The target was a nickel superoxide dismutase from Actinomycetota.

Target sequence: MKLFQPKTVVLAHCDLPCGVYDPAQAKIEALSVKACMEKYAASSDADFKSRSVAIKEERSHQVKEHLWVLWTDYFKPNHFEAYPQLHTLFNDATKLAGAAGTKGTNDVAVADKLIAKIDEIAEIFWATKK

Starting nanobody, numbered sequentially like the target: EVQLVESGGGLVQPGRSLTLSCAASGFTYSLRVMGWYRQAPGKQRELVAAIEDDDTYYADSVKGRFTISRDNAKNSIYLQMNSLRPEDTALYYCAKLIGGGIPYLPTGAQLYWGQGTQVTVSS

All structures and outcomes below were computed predictions rather than laboratory measurements.

The first variant changed the binder from R to K at position 32 and K to Y at position 96, residues that formed salt bridges with target E120 and E123, respectively. Adding these substitutions was predicted to make binding far weaker. No reliable complex emerged, perhaps because tyrosine cannot balance an acidic charge and lysine has less reach than arginine.

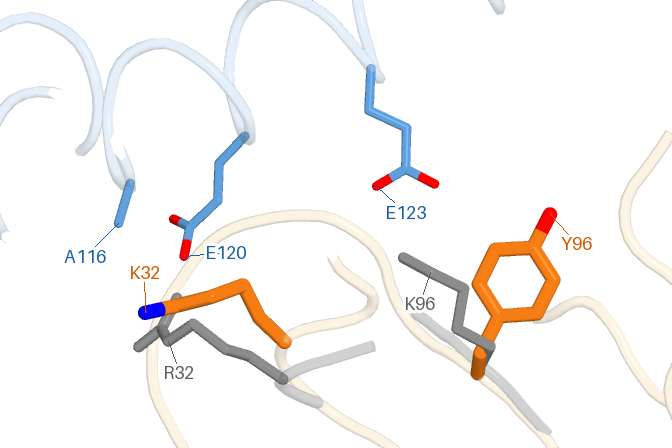
R to K at 32 and K to Y at 96, overlaid on the earlier pose, with old side chains gray, new ones orange and target A116, E120 and E123 blue. Dashes in these pictures mark polar contacts in a single prediction; only those that persist from model to model count as bonds in the text.

Next came G to Q at position 99, whose backbone hydrogen-bonded to target E123, and Y to W at position 104, which lacked a stable contact. These left the modelled hold far looser. The binding mode became uncertain; position 99 may have had no room for a side chain.

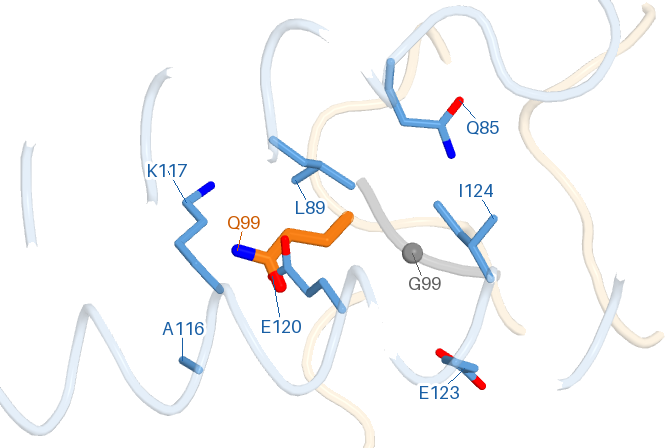
G to Q at 99, overlaid near target Q85, E120 and E123.

P to G at position 106, a noncontacting site, accompanied Q to K at position 110, where glutamine lay against target A82 and Y83 and hydrogen-bonded to the A82 backbone. The binder was predicted to bind better and became the working design. K110 lost that bond but kept the packing. Binder G99 gained a backbone hydrogen bond to target Q85, while binder Y104 and A109 met target T88 and P84, respectively. Glycine may have let the CDR3 loop resettle, although neither substitution was tested alone.

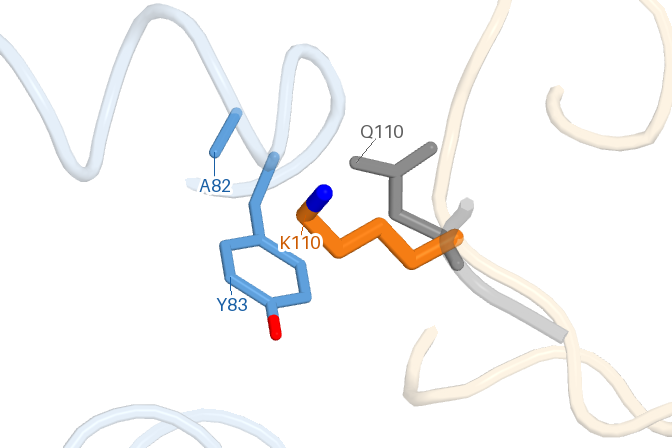
Q to K at 110 beside target A82 and Y83.

Y to K at position 57, which had no regular partner, was paired with K to R at position 110, which touched target A82 and Y83. The predicted outcome was a decline in binding. R110 retained only Y83, suggesting that its broader tip fitted less well in this loop.

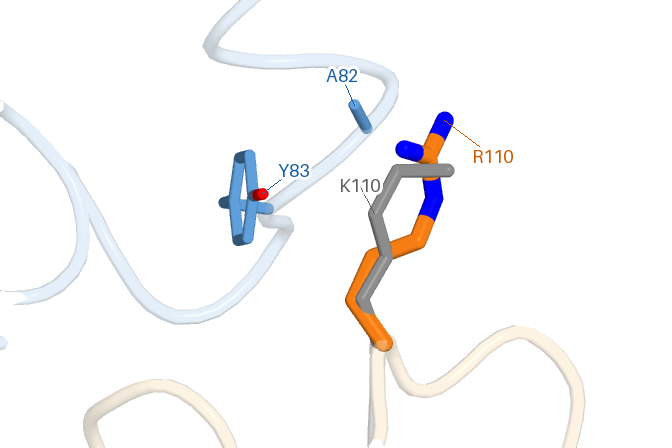
K to R at 110 beside target A82 and Y83.

L to P at position 31 and G to L at position 101 replaced residues without lasting contacts. Adding them was expected to leave binding about the same, and they were not kept. L101 reached target T88 and L89, binder R32 and G100 made new contacts with target E120, and binder Y104 met target P84. These gains did not explain the neutral result.

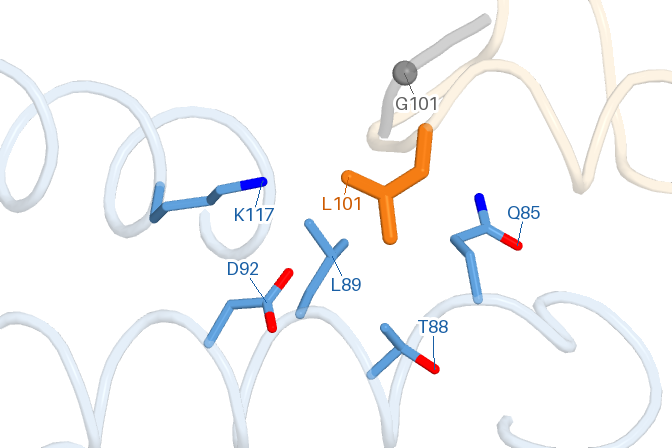
G to L at 101 near target Q85, T88 and L89.

G to L at noncontacting position 101 was then combined with K to R at position 110, whose lysine rested on target A82 and Y83. This loosened the predicted hold. The preceding variant's gains recurred, but R110 again missed A82, a plausible source of the cost.

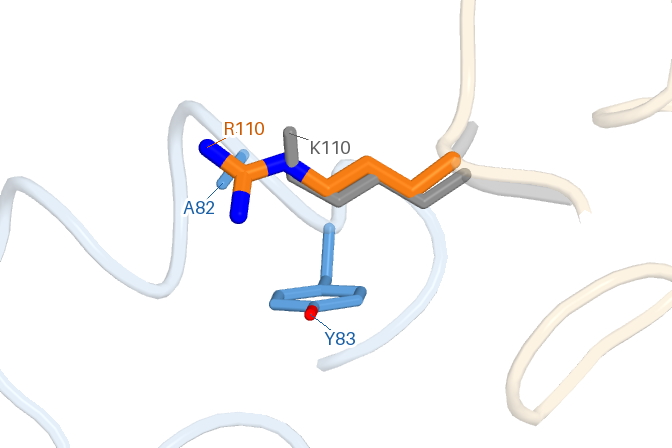
K to R at 110 with target A82 and Y83.

Another variant carried Y to N at position 104, A to K at position 109 and K to P at position 110. On the target, the tyrosine had touched Q85 and T88, the alanine P84, and the lysine A82 and Y83. The binder ended up with far worse predicted binding. Its placement was unreliable, possibly because several packing contacts were disturbed together.

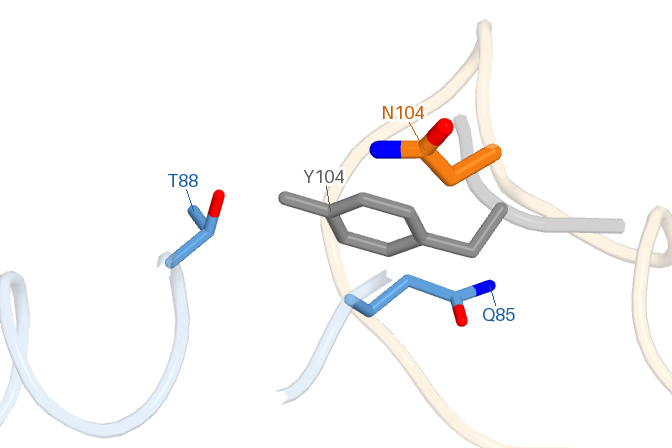
Y to N at 104 near target Q85 and T88.

Y to D at position 104, against target Q85 and T88, came with K to P at position 110, against target A82 and Y83. The computed result was a steep decline. No dependable complex formed even with binder A109 intact, suggesting that losing the aromatic ring, constraining the backbone with proline, or both sufficed.

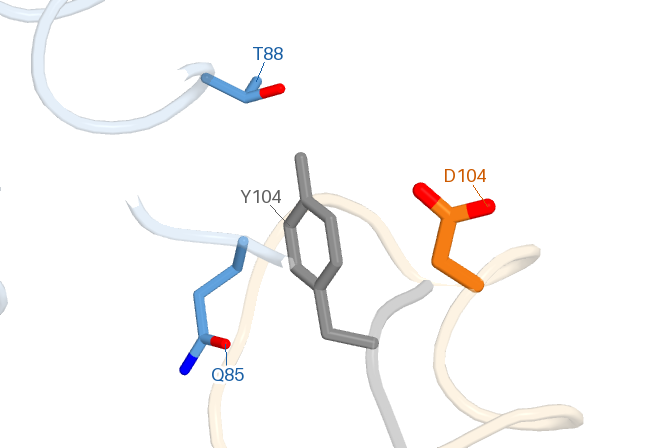
Y to D at 104, overlaid near target Q85 and T88.

The next substitutions were Y to R at position 29, G to D at position 100 and Y to V at position 104. Binder Y29 had packed against target D119, A122, E123 and W126, hydrogen-bonding to W126; G100 had grazed target Q85, L89 and E120; and Y104 had touched target Q85 and T88. Together they were predicted to weaken binding greatly. No clear pose remained, perhaps because two rings were lost and an acid was placed near E120.

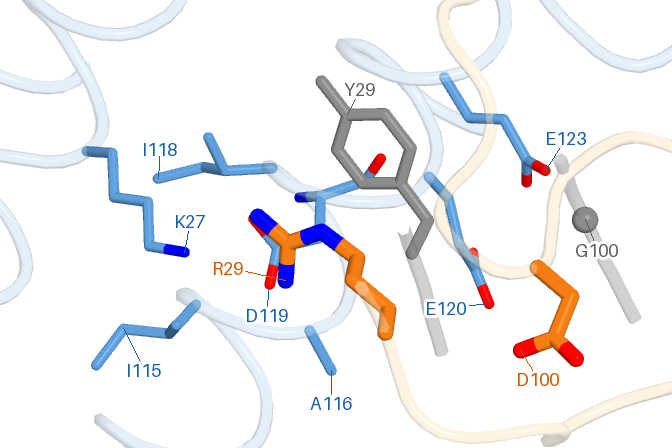
Y to R at 29 and G to D at 100, overlaid near target D119, E120 and E123.

L to M at position 105, which lacked a stable contact, accompanied T to P at position 107, which brushed target P84. The pair tightened the predicted hold and entered the working design. Neither new residue engaged the target, but binder G100 gained a backbone hydrogen bond to target E120, Y104 traded target T88 for P84, and binder A109 left P84. The benefit was probably indirect, conceivably through proline stiffening the loop.

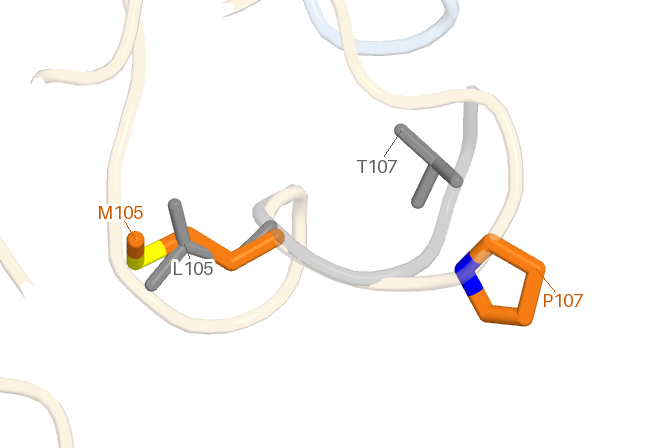
T to P at 107 and L to M at 105, with the old binder overlaid on the new pose.

G to L at noncontacting position 101 and K to R at position 110, against target A82 and Y83, were retried in this background. The binder was predicted to bind far worse. It had no trustworthy pose; the altered loop may have accommodated the pair less readily.

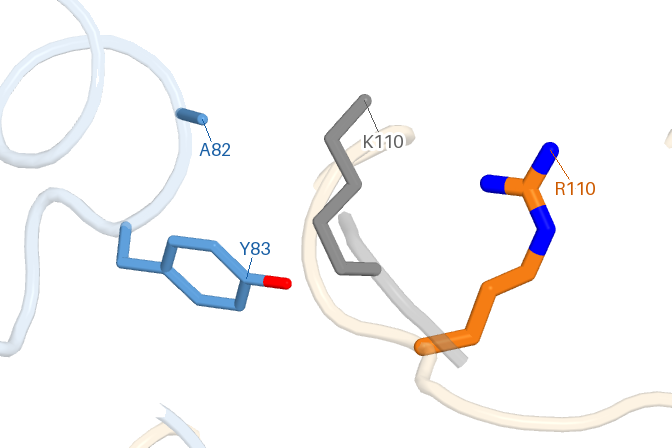
K to R at 110, overlaid beside target A82 and Y83.

L to P at position 31 and G to L at position 101, both still noncontacting sites, also returned. The modelled outcome was a large decline, with no settled complex. Since this pair had been neutral earlier, its effect apparently depended on binder positions 105 and 107.

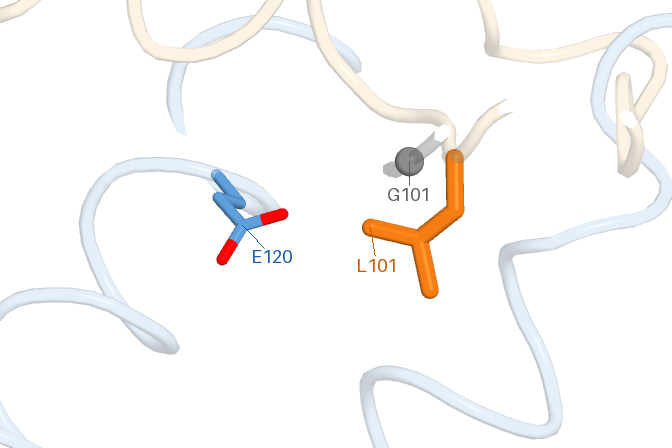
G to L at 101, overlaid near target E120.

D to E at position 55 joined G to L at position 101 and K to R at position 110; only the lysine had steady partners, target A82 and Y83. Adding all three was expected to make binding much weaker. The pose was again unresolved, so the longer acid evidently could not rescue the other two substitutions.

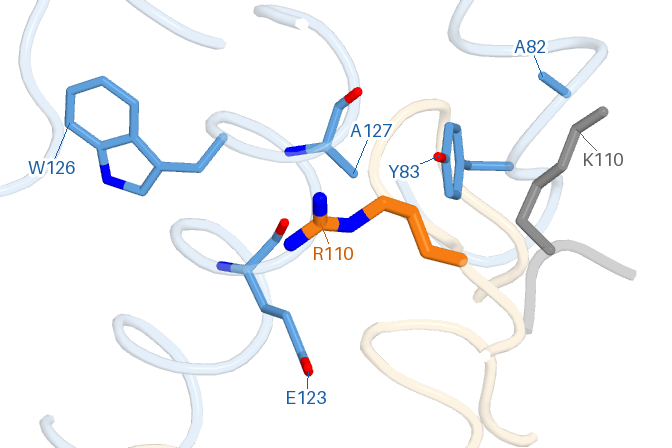
K to R at 110, overlaid near target A82, Y83 and W126.

Y to K at position 57 and L to A at position 111, both noncontacting sites, accompanied K to R at position 110, against target A82 and Y83. These left the computed hold tighter and were carried forward. R110 now kept both partners. The smaller neighbour at 111, or the earlier substitutions at 105 and 107, may have helped arginine fit.

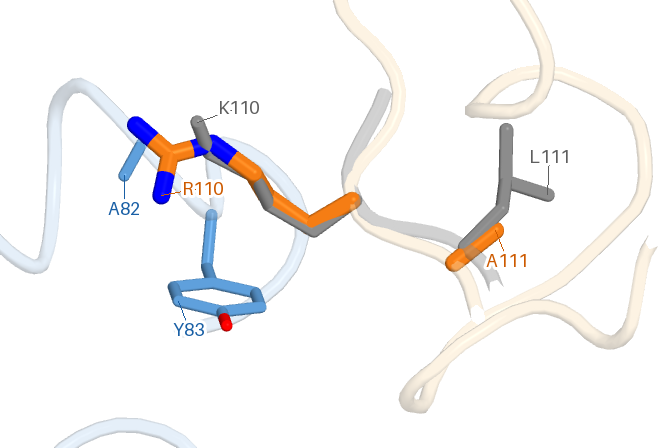
K to R at 110 and L to A at 111 near target A82 and Y83.

M to L at position 105, R to P at position 110 and A to L at position 111 followed; only the arginine had touched the target consistently, at A82 and Y83. Predicted binding ended up far worse. No reliable arrangement was found, plausibly because proline could not reproduce a long side chain's packing.

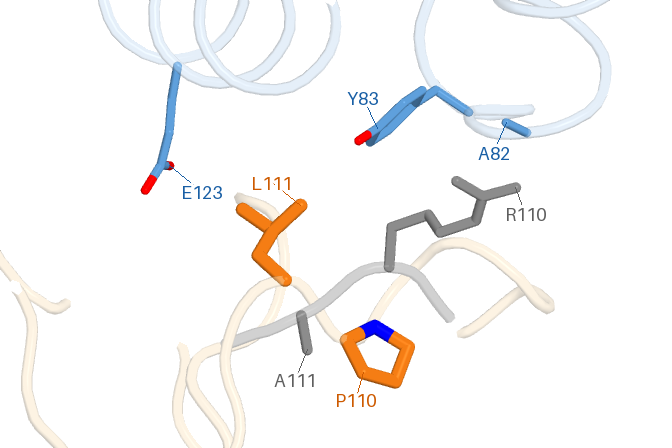
R to P at 110 and A to L at 111, overlaid near target A82, Y83 and E123.

A to S at position 109 and A to L at position 111, both without steady contacts, flanked R to P at position 110, against target A82 and Y83. The predicted outcome was a sharp decline, with placement uncertain. Every variant with P110 had fared similarly, implicating proline without isolating it.

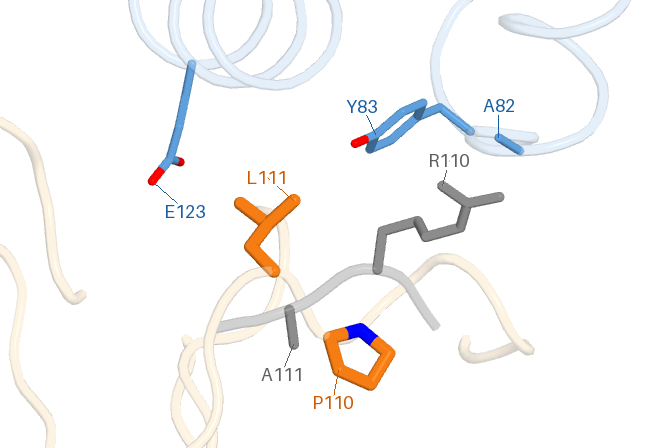
R to P at 110 and A to L at 111, overlaid beside target A82, Y83 and E123.

I to L at position 98 was paired with G to D at position 99. The isoleucine had packed against target Y83, E123, I124 and A127; both backbones had hydrogen-bonded to target Q85, and the glycine's also to E123. Adding the pair was predicted to weaken binding severely. No credible complex remained, perhaps because aspartate crowded the site and repelled target E120 and E123.

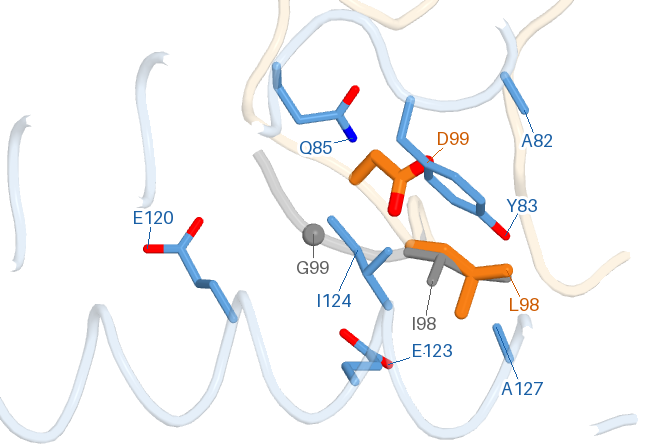
I to L at 98 and G to D at 99, overlaid near target Y83, Q85, E123 and I124.

I to L at position 98, with those same partners, was combined with Y to N at position 104, against target P84 and Q85, and G to T at noncontacting position 108. This left the modelled hold far looser. L98 kept target Y83, A127 and the bond to Q85 but lost E123 and I124, while N104 kept only Q85. Altered branching and the missing ring probably both reduced the fit.

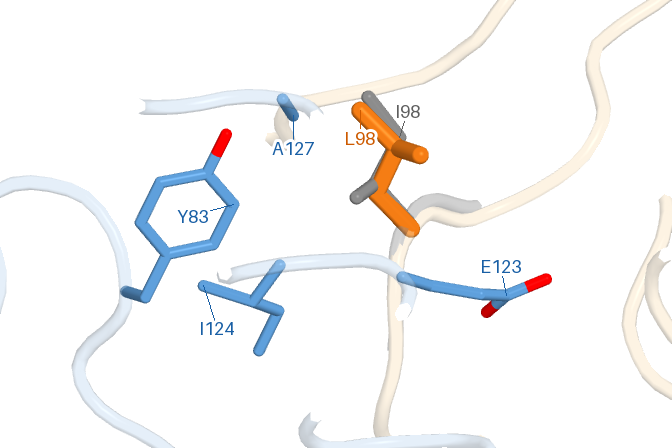
I to L at 98 among target Y83, E123, I124 and A127.

The best design, predicted with a confident interface to bind far better than the start, had acquired K57, M105, G106, P107, R110 and A111.

Final sequence: EVQLVESGGGLVQPGRSLTLSCAASGFTYSLRVMGWYRQAPGKQRELVAAIEDDDTKYADSVKGRFTISRDNAKNSIYLQMNSLRPEDTALYYCAKLIGGGIPYMGPGARAYWGQGTQVTVSS

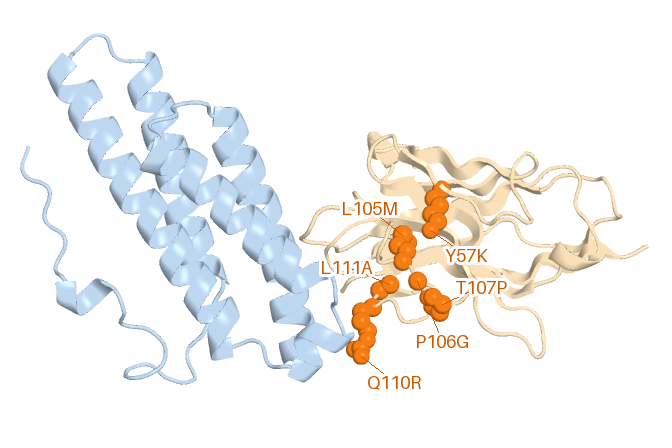
The final complex, with the target pale blue, the binder pale orange and side chains differing from the start as orange spheres.

Overall, the predictions favored an aromatic binder Y29 against target D119, A122, E123 and W126, and positive R32 and K96 opposite target E120 and E123. In CDR3 they favored β-branched I98 against target Y83 and I124, glycines at 99 and 100 for backbone bonds to target Q85, E120 and E123, and aromatic Y104 over target P84 and Q85. Binder position 110 suited a long, basic side chain, provided it reached both target A82 and Y83. Although tested only in combinations, proline at 110, acids at 99 or 100 and replacements for Y104 were consistently disfavored. Every predicted gain also involved loop residues without steady target contacts, suggesting that each substitution is best judged within its surrounding loop.